# Side chains at the interface of a PyrR minibinder

The target was the bacterial bifunctional protein PyrR.

Target sequence: MSDVLLDPPAIALCLRRIATEIIERGNVRALVDGTARQPPILVAVRRGGEALAKRIGALAVEAGSPALPFGVVDITLYRDDAATALANARIGPSHIPISVDGRRVVLVDDVLHTGRTIRAAVDAVLDYGRPSVIELAVLVDRGGRELPIQADYVGRTVDVPRGSRVEVMVKRTGPRQEDEEPWALIIPPAGEPNREAAPPAEEPR

Starting minibinder: GYTLEELQAMFEAFRKQLNYYAERYIAMVKSGKAPGAVMRAVRQAFIYYKHNVDMLEDMIEEKKREQQ

Modelled complex:
Amino acid sequence: MSDVLLDPPAIALCLRRIATEIIERGNVRALVDGTARQPPILVAVRRGGEALAKRIGALAVEAGSPALPFGVVDITLYRDDAATALANARIGPSHIPISVDGRRVVLVDDVLHTGRTIRAAVDAVLDYGRPSVIELAVLVDRGGRELPIQADYVGRTVDVPRGSRVEVMVKRTGPRQEDEEPWALIIPPAGEPNREAAPPAEEPR
Amino acid sequence: GYTLEELQAMFEAFRKQLNYYAERYIAMVKSGKAPGAVMRAVRQAFIYYKHNVDMLEDMIEEKKREQQ
């Protein structure tokens, strides 16, 4: 059965909470370590994480943070199925405009499932330097881990039936990426949503 | 090539189609009664327009950098 998991207002609340949590952990860490606060670098996993990361950054500024540096990683070349991905996709460039050395990096993606996308994203970030920590923010954790990977910030945790998927679909309300209106959906396996009646019995001849 | 203005016009046209197919797909999910083949076709249209919106956005950003 297909369903709407999160509509745009619910996602906005999730992203505001995530932004607040990112700020709060930075403040606690600075107090404990006796160090000056430094904003994290937000690094989006292209493409699903880009609009989310930009919105988190804007919400962090609204909450009093300095502007957060923003980067993107494209994980196509880091996937363990890269040959198939290259056959079907255009590769966009990864870009992190500042050094990650010694910095707190927060990876942002839309859906956490097996962890394989995030492992690839971590590899992509590590090509840019040696961050002090890599944290993970996702809008939806749908479970089904195949790797020992956990998000630090989660919008919604859901137990999704085997074979179903979570999709994030968007409308673009304006020209900027943060002007996306996202919906998180649960989609049953192909050929199973709205199943038709049992096949008709073969007619005798 | 395309000018920045031409790319922006193409972006707006594709964004409108993206929104149309996204709205259609979301409505079918909410109803729970759309045939699977129709849902797959609408999803493929959404993917097509999303891909092109993303590509046009990248081309627009590249064109802006060239003009700096």

All structures and binding outcomes here were computational estimates, and none was measured.

## Helix 1 and the loop around target R172

Carrying L18V, the binder was predicted to bind far worse than the starting design, which remained the current lead. Binder L18 had rested against target R172. The mutant could not be placed reliably, but the shorter, β-branched valine may have lacked the reach or suited the helix less well.

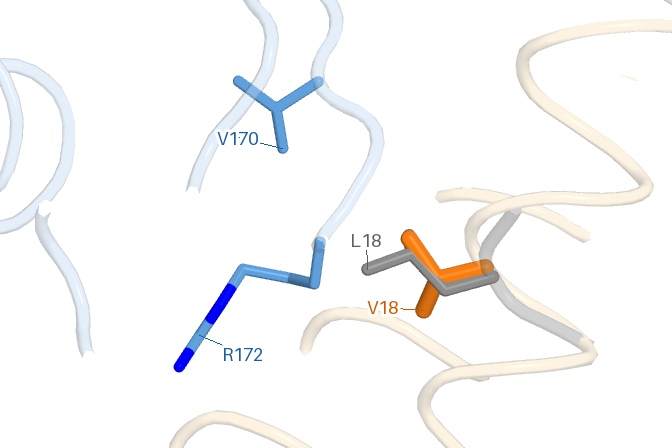
L18V overlaid on the lead's pose near target V170 and R172, with the old side chain gray, the new one orange and target residues blue. Here and below, any dashes link polar atoms that lie close in one sampled model; the description keeps to bonds found in a majority of the models.

After R15K, modelled binding moved sharply downward. Binder R15 had touched target R172 and G174 and hydrogen-bonded to the R172 backbone. Lysine keeps the charge without arginine's broad hydrogen-bonding group, though with no dependable pose the cause stayed uncertain.

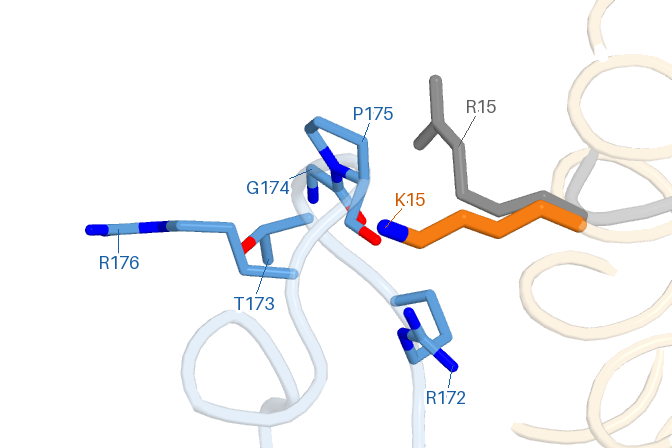
R15K overlaid on the lead's pose beside the target loop from R172 to R176.

For the F11I mutant, predicted binding deteriorated greatly. Binder F11 had lain against target P175. Aromatic rings pair well with proline, so losing the ring may have mattered, but this mutant also lacked a trustworthy pose.

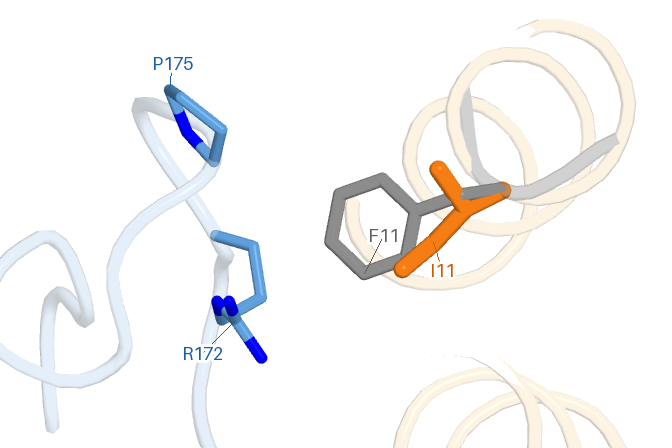
F11I overlaid on the lead's pose near target R172 and P175.

## The target's C-terminal tail and R172 loop

The R40W mutant was predicted to associate with the target more readily, and it became the current lead. On binder helix 2, R40 had found no lasting partner, whereas tryptophan met target P193. The pose shifted, bringing binder A22 onto target M169 and breaking a hydrogen bond from the binder's V29 backbone to target S2. Either the added nonpolar surface or the repositioning could have helped.

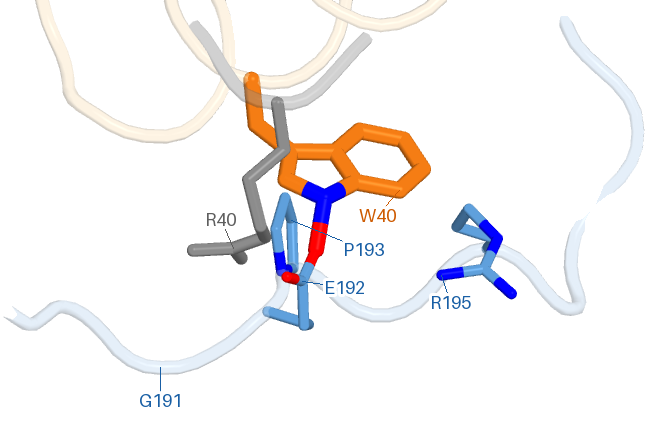
R40W beside target G191, E192, P193 and R195.

Carrying R15K on this new background, the binder was predicted to bind like the current lead, and R15 was retained. Lysine still touched target R172 but lost the backbone hydrogen bond and the G174 contact, while binder F11, L18 and A22 also lost packing. The contacts did not explain why a previously costly replacement was now tolerated.

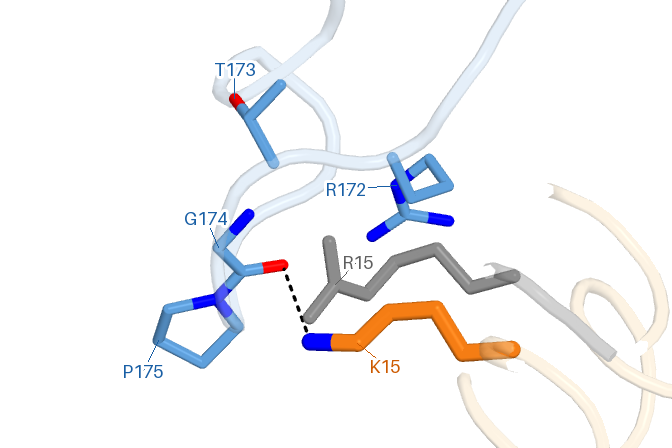
R15K beside target R172, T173, G174 and P175.

## Helix 2 along the target's strands and tail

Computed binding moved upward after F46Y, which was carried forward. Both rings leaned on target M169, but tyrosine added a hydrogen bond to the backbone of target V170. Its hydroxyl probably satisfied an exposed polar group on the strand, outweighing the loss of binder A22's contact with M169.

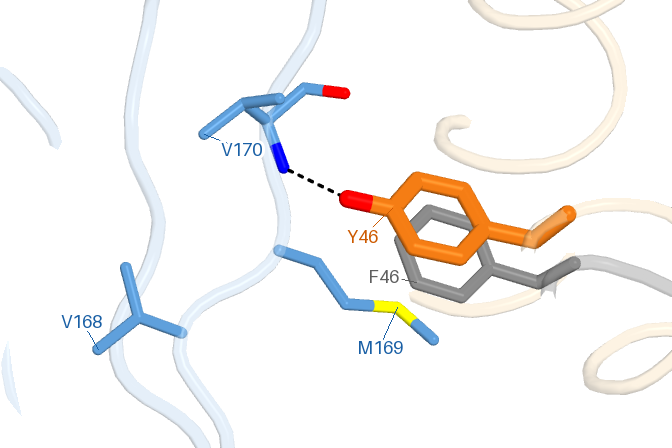
F46Y beside target V168, M169 and V170.

For the Y46N mutant, predicted binding deteriorated severely. Asparagine still touched target M169, and binder A22 regained its contact there, but the bond to target V170 disappeared. A short polar group apparently could not replace a hydroxyl held out on a ring.

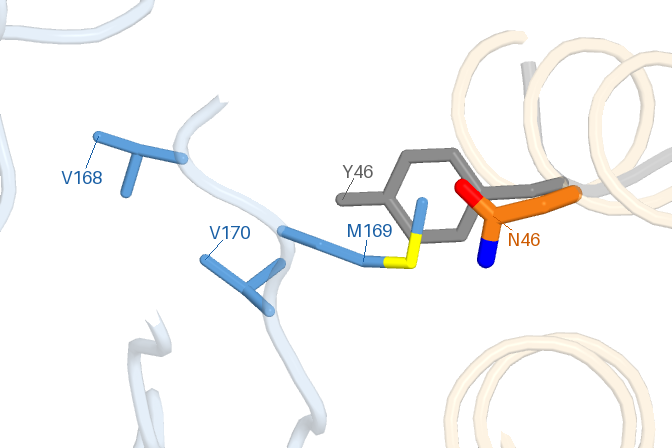
Y46N beside target V168, M169 and V170.

The double mutant E23Q and Y46V was expected to associate far less readily than the current lead, and it yielded no reliable pose. Glutamine removed the charge behind binder E23's salt bridge to target K171, while valine lacked the hydroxyl that had reached target V170. Their separate costs could not be assigned.

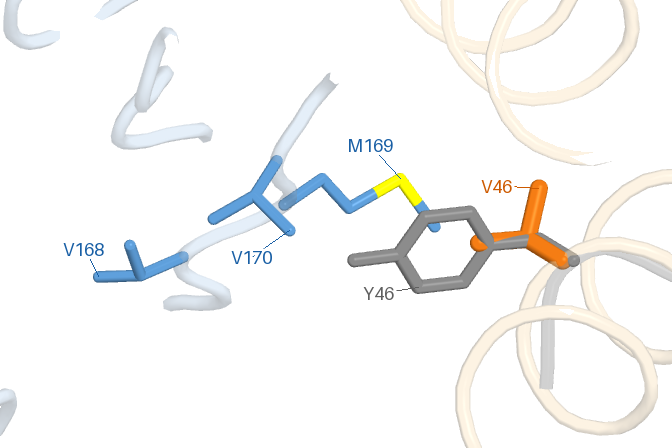
Y46V overlaid on the lead's pose near target V168, M169 and V170.

With W40Y, the binder was modelled as binding about as well as the current lead, so W40 stayed. Tryptophan had by then settled against target A197. Tyrosine held no consistent contact, and binder F11 lost its contact with target R172. This suggested that no particular tail contact was essential at binder position 40.

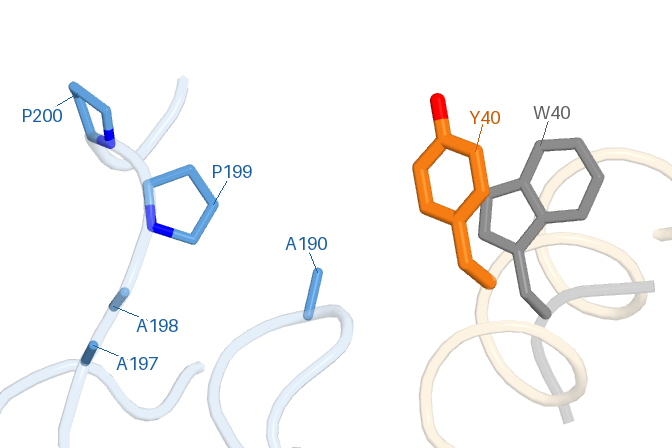
W40Y near target A190 and the stretch from A197 to P200.

Modelled binding rose after R43Y, and this mutant became the current lead. Binder R43 had formed a salt bridge with target E167 but sat close to the positive target R165. Tyrosine hydrogen-bonded to E167 and nestled among target R165, E167, M169 and I187, plausibly relieving repulsion while covering more surface. As the pose shifted, binder A22 met target M169 and K171, binder R15 bonded to the backbone of target T173, and binder N19 left K171.

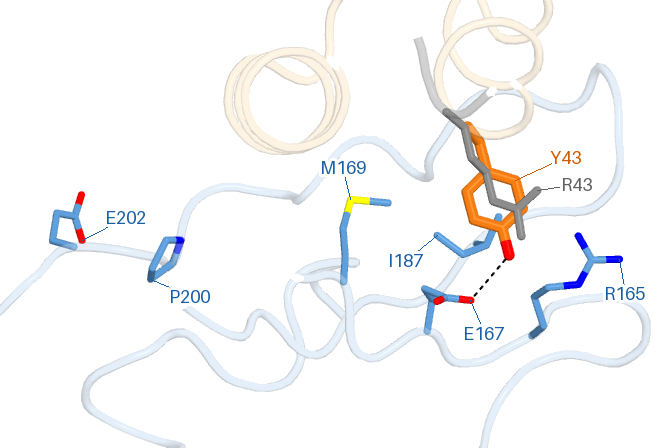
R43Y among target R165, E167, M169 and I187.

## The middle of helix 1

For the A22F mutant, predicted binding worsened. Binder A22 had fitted against target M169 and K171, and phenylalanine additionally reached V170 and W183. Nearby contacts were reshuffled, with some gained, but binder R15 lost its bond to target T173 and binder I26 left target K171. The ring may have been too bulky for a closely fitting site, despite touching more of the target.

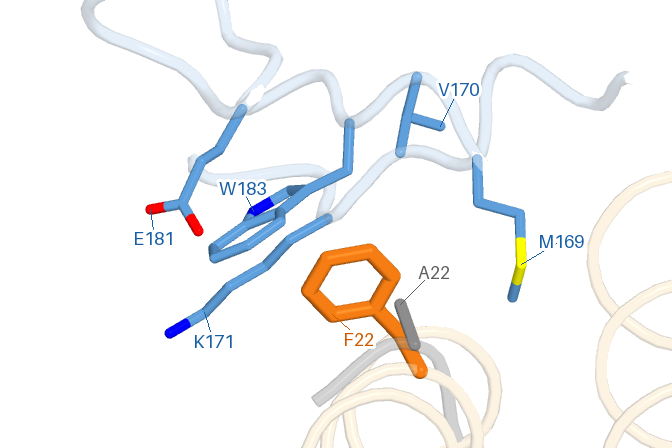
A22F among target M169, V170, K171 and W183.

## The ends of helix 2

The mutant combining G36P and E57Y was predicted to associate more readily, and both replacements entered the current lead. Binder G36 had only grazed the target's tail, and proline made no persistent contact, though it may have stiffened the start of the helix. Binder position 57 traded a salt bridge with target R172 for packing against target Q177. Among other adjustments, binder L18 and V53 met R172, N19 returned to target K171, and R15 lost its bond to target T173. Neither replacement could be credited alone.

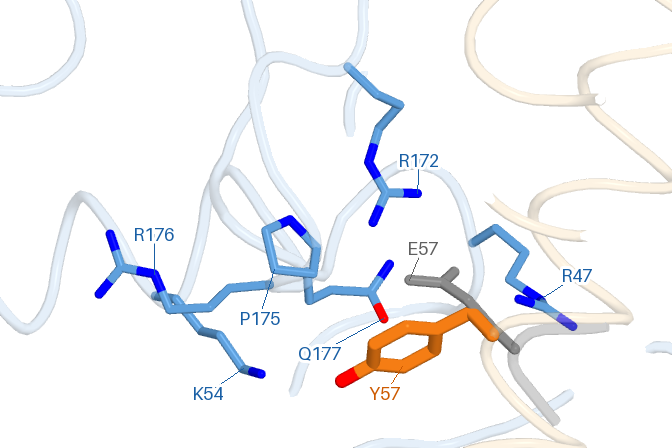
E57Y near target R47, K54, R172 and Q177.

Carrying Y57D, the binder was predicted to match the current lead, which kept Y57. Aspartate gave up target Q177 and restored a salt bridge to target R172. The two interactions seemed roughly interchangeable, so a ring was probably unnecessary here.

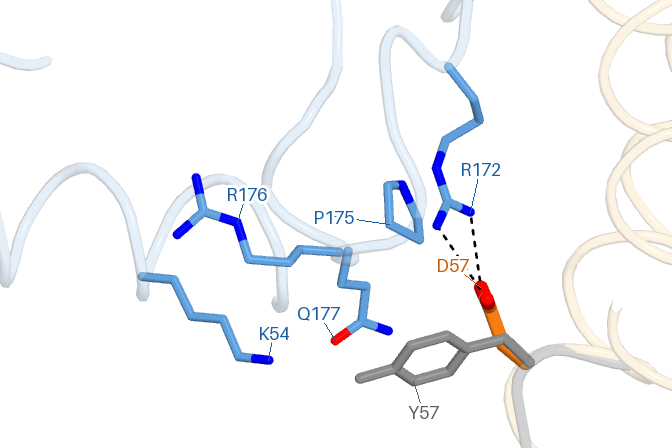
Y57D near target K54, R172 and Q177.

## Hydrogen bonds along the target's strand and loop

After N19R, computed binding moved downward. Binder N19 had lain against target K171 and hydrogen-bonded to the backbone of target R172, whereas arginine only brushed K171 and T173. A long, positive side chain probably fitted this basic stretch poorly, and a new salt bridge from binder D54 to R172 did not compensate.

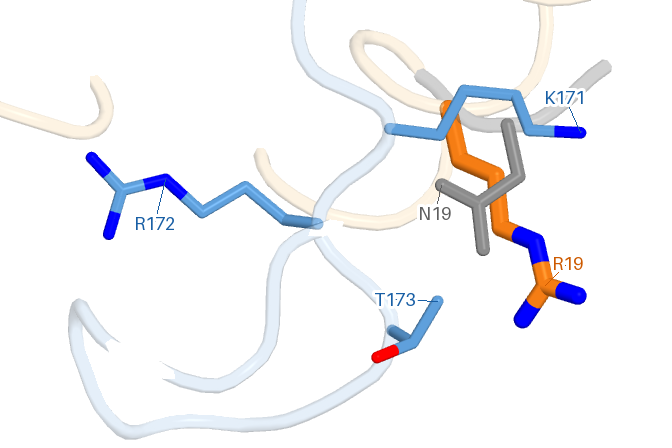
N19R beside target K171, R172 and T173.

For the Y43N mutant, binding was expected to deteriorate. Asparagine hydrogen-bonded to target R165 and E167 but surrendered the ring's packing, including that against target M169 and I187. Since both side chains were neutral, tyrosine's advantage over arginine likely went beyond removing a charge.

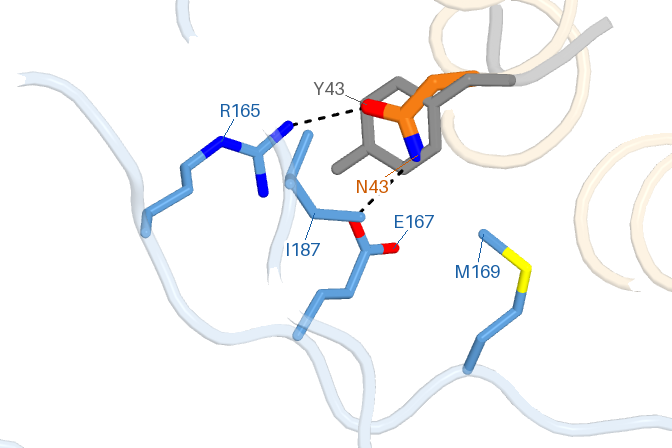
Y43N among target R165, E167, M169 and I187.

## The target's N-terminus

The V29W mutant was predicted to associate less readily than the current lead. Binder V29 had touched target D3, while tryptophan lay against target S2 instead, and binder D54 gained a salt bridge to target R172. This polar edge may have offered little shelter for a large ring, although the contacts gave no clear explanation.

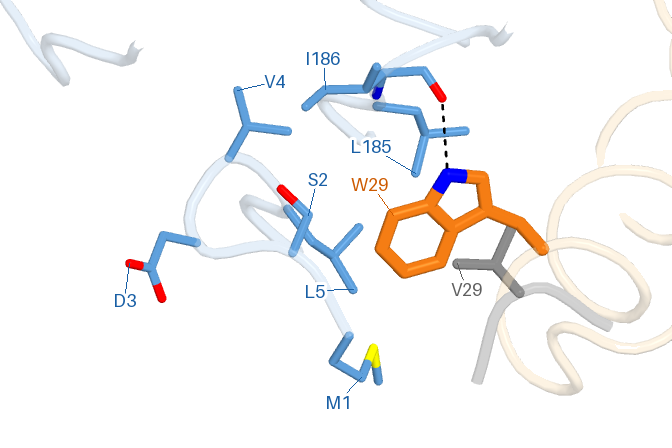
V29W near target S2, D3, V4 and L185.

## The whole interface

The best design overall carried G36P, R40W, R43Y, F46Y and E57Y. It had a confidently modelled interface and was predicted to bind far better than the start.

Final sequence: GYTLEELQAMFEAFRKQLNYYAERYIAMVKSGKAPPAVMWAVYQAYIYYKHNVDMLYDMIEEKKREQQ

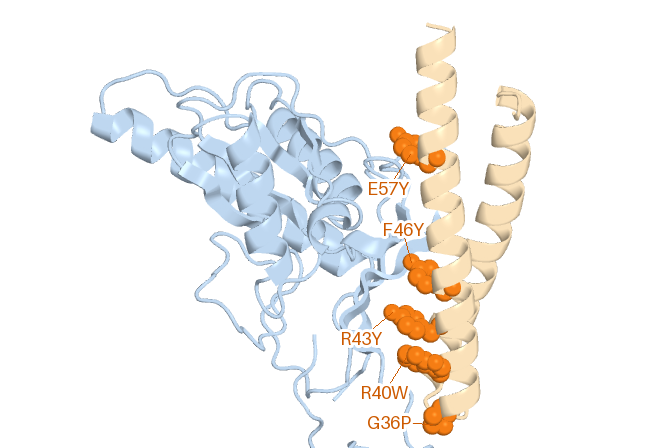
The final complex, with the target pale blue, the binder pale orange and side chains differing from the start as orange spheres.

The predictions favored tyrosines at binder positions 43 and 46, each combining packing against target M169 with a hydrogen bond, to target E167 and the V170 backbone respectively. On helix 1, they favored a small A22 and a compact, polar N19 bonded to the target's R172 backbone. Aromatic F11, nonpolar L18 and hydrogen-bonding R15 held the same target loop, although lysine was tolerated at 15 once W40 was present. Binder E23 paired with target K171, but its contribution was never isolated.

The periphery was more permissive, accepting tryptophan or tyrosine at binder position 40 and tyrosine or aspartate at 57. The binder replacements to avoid, by these predictions, were β-branched side chains at 11 and 18, arginine at 19, bulky rings at 22 and 29, and short side chains in place of the tyrosines at 43 and 46.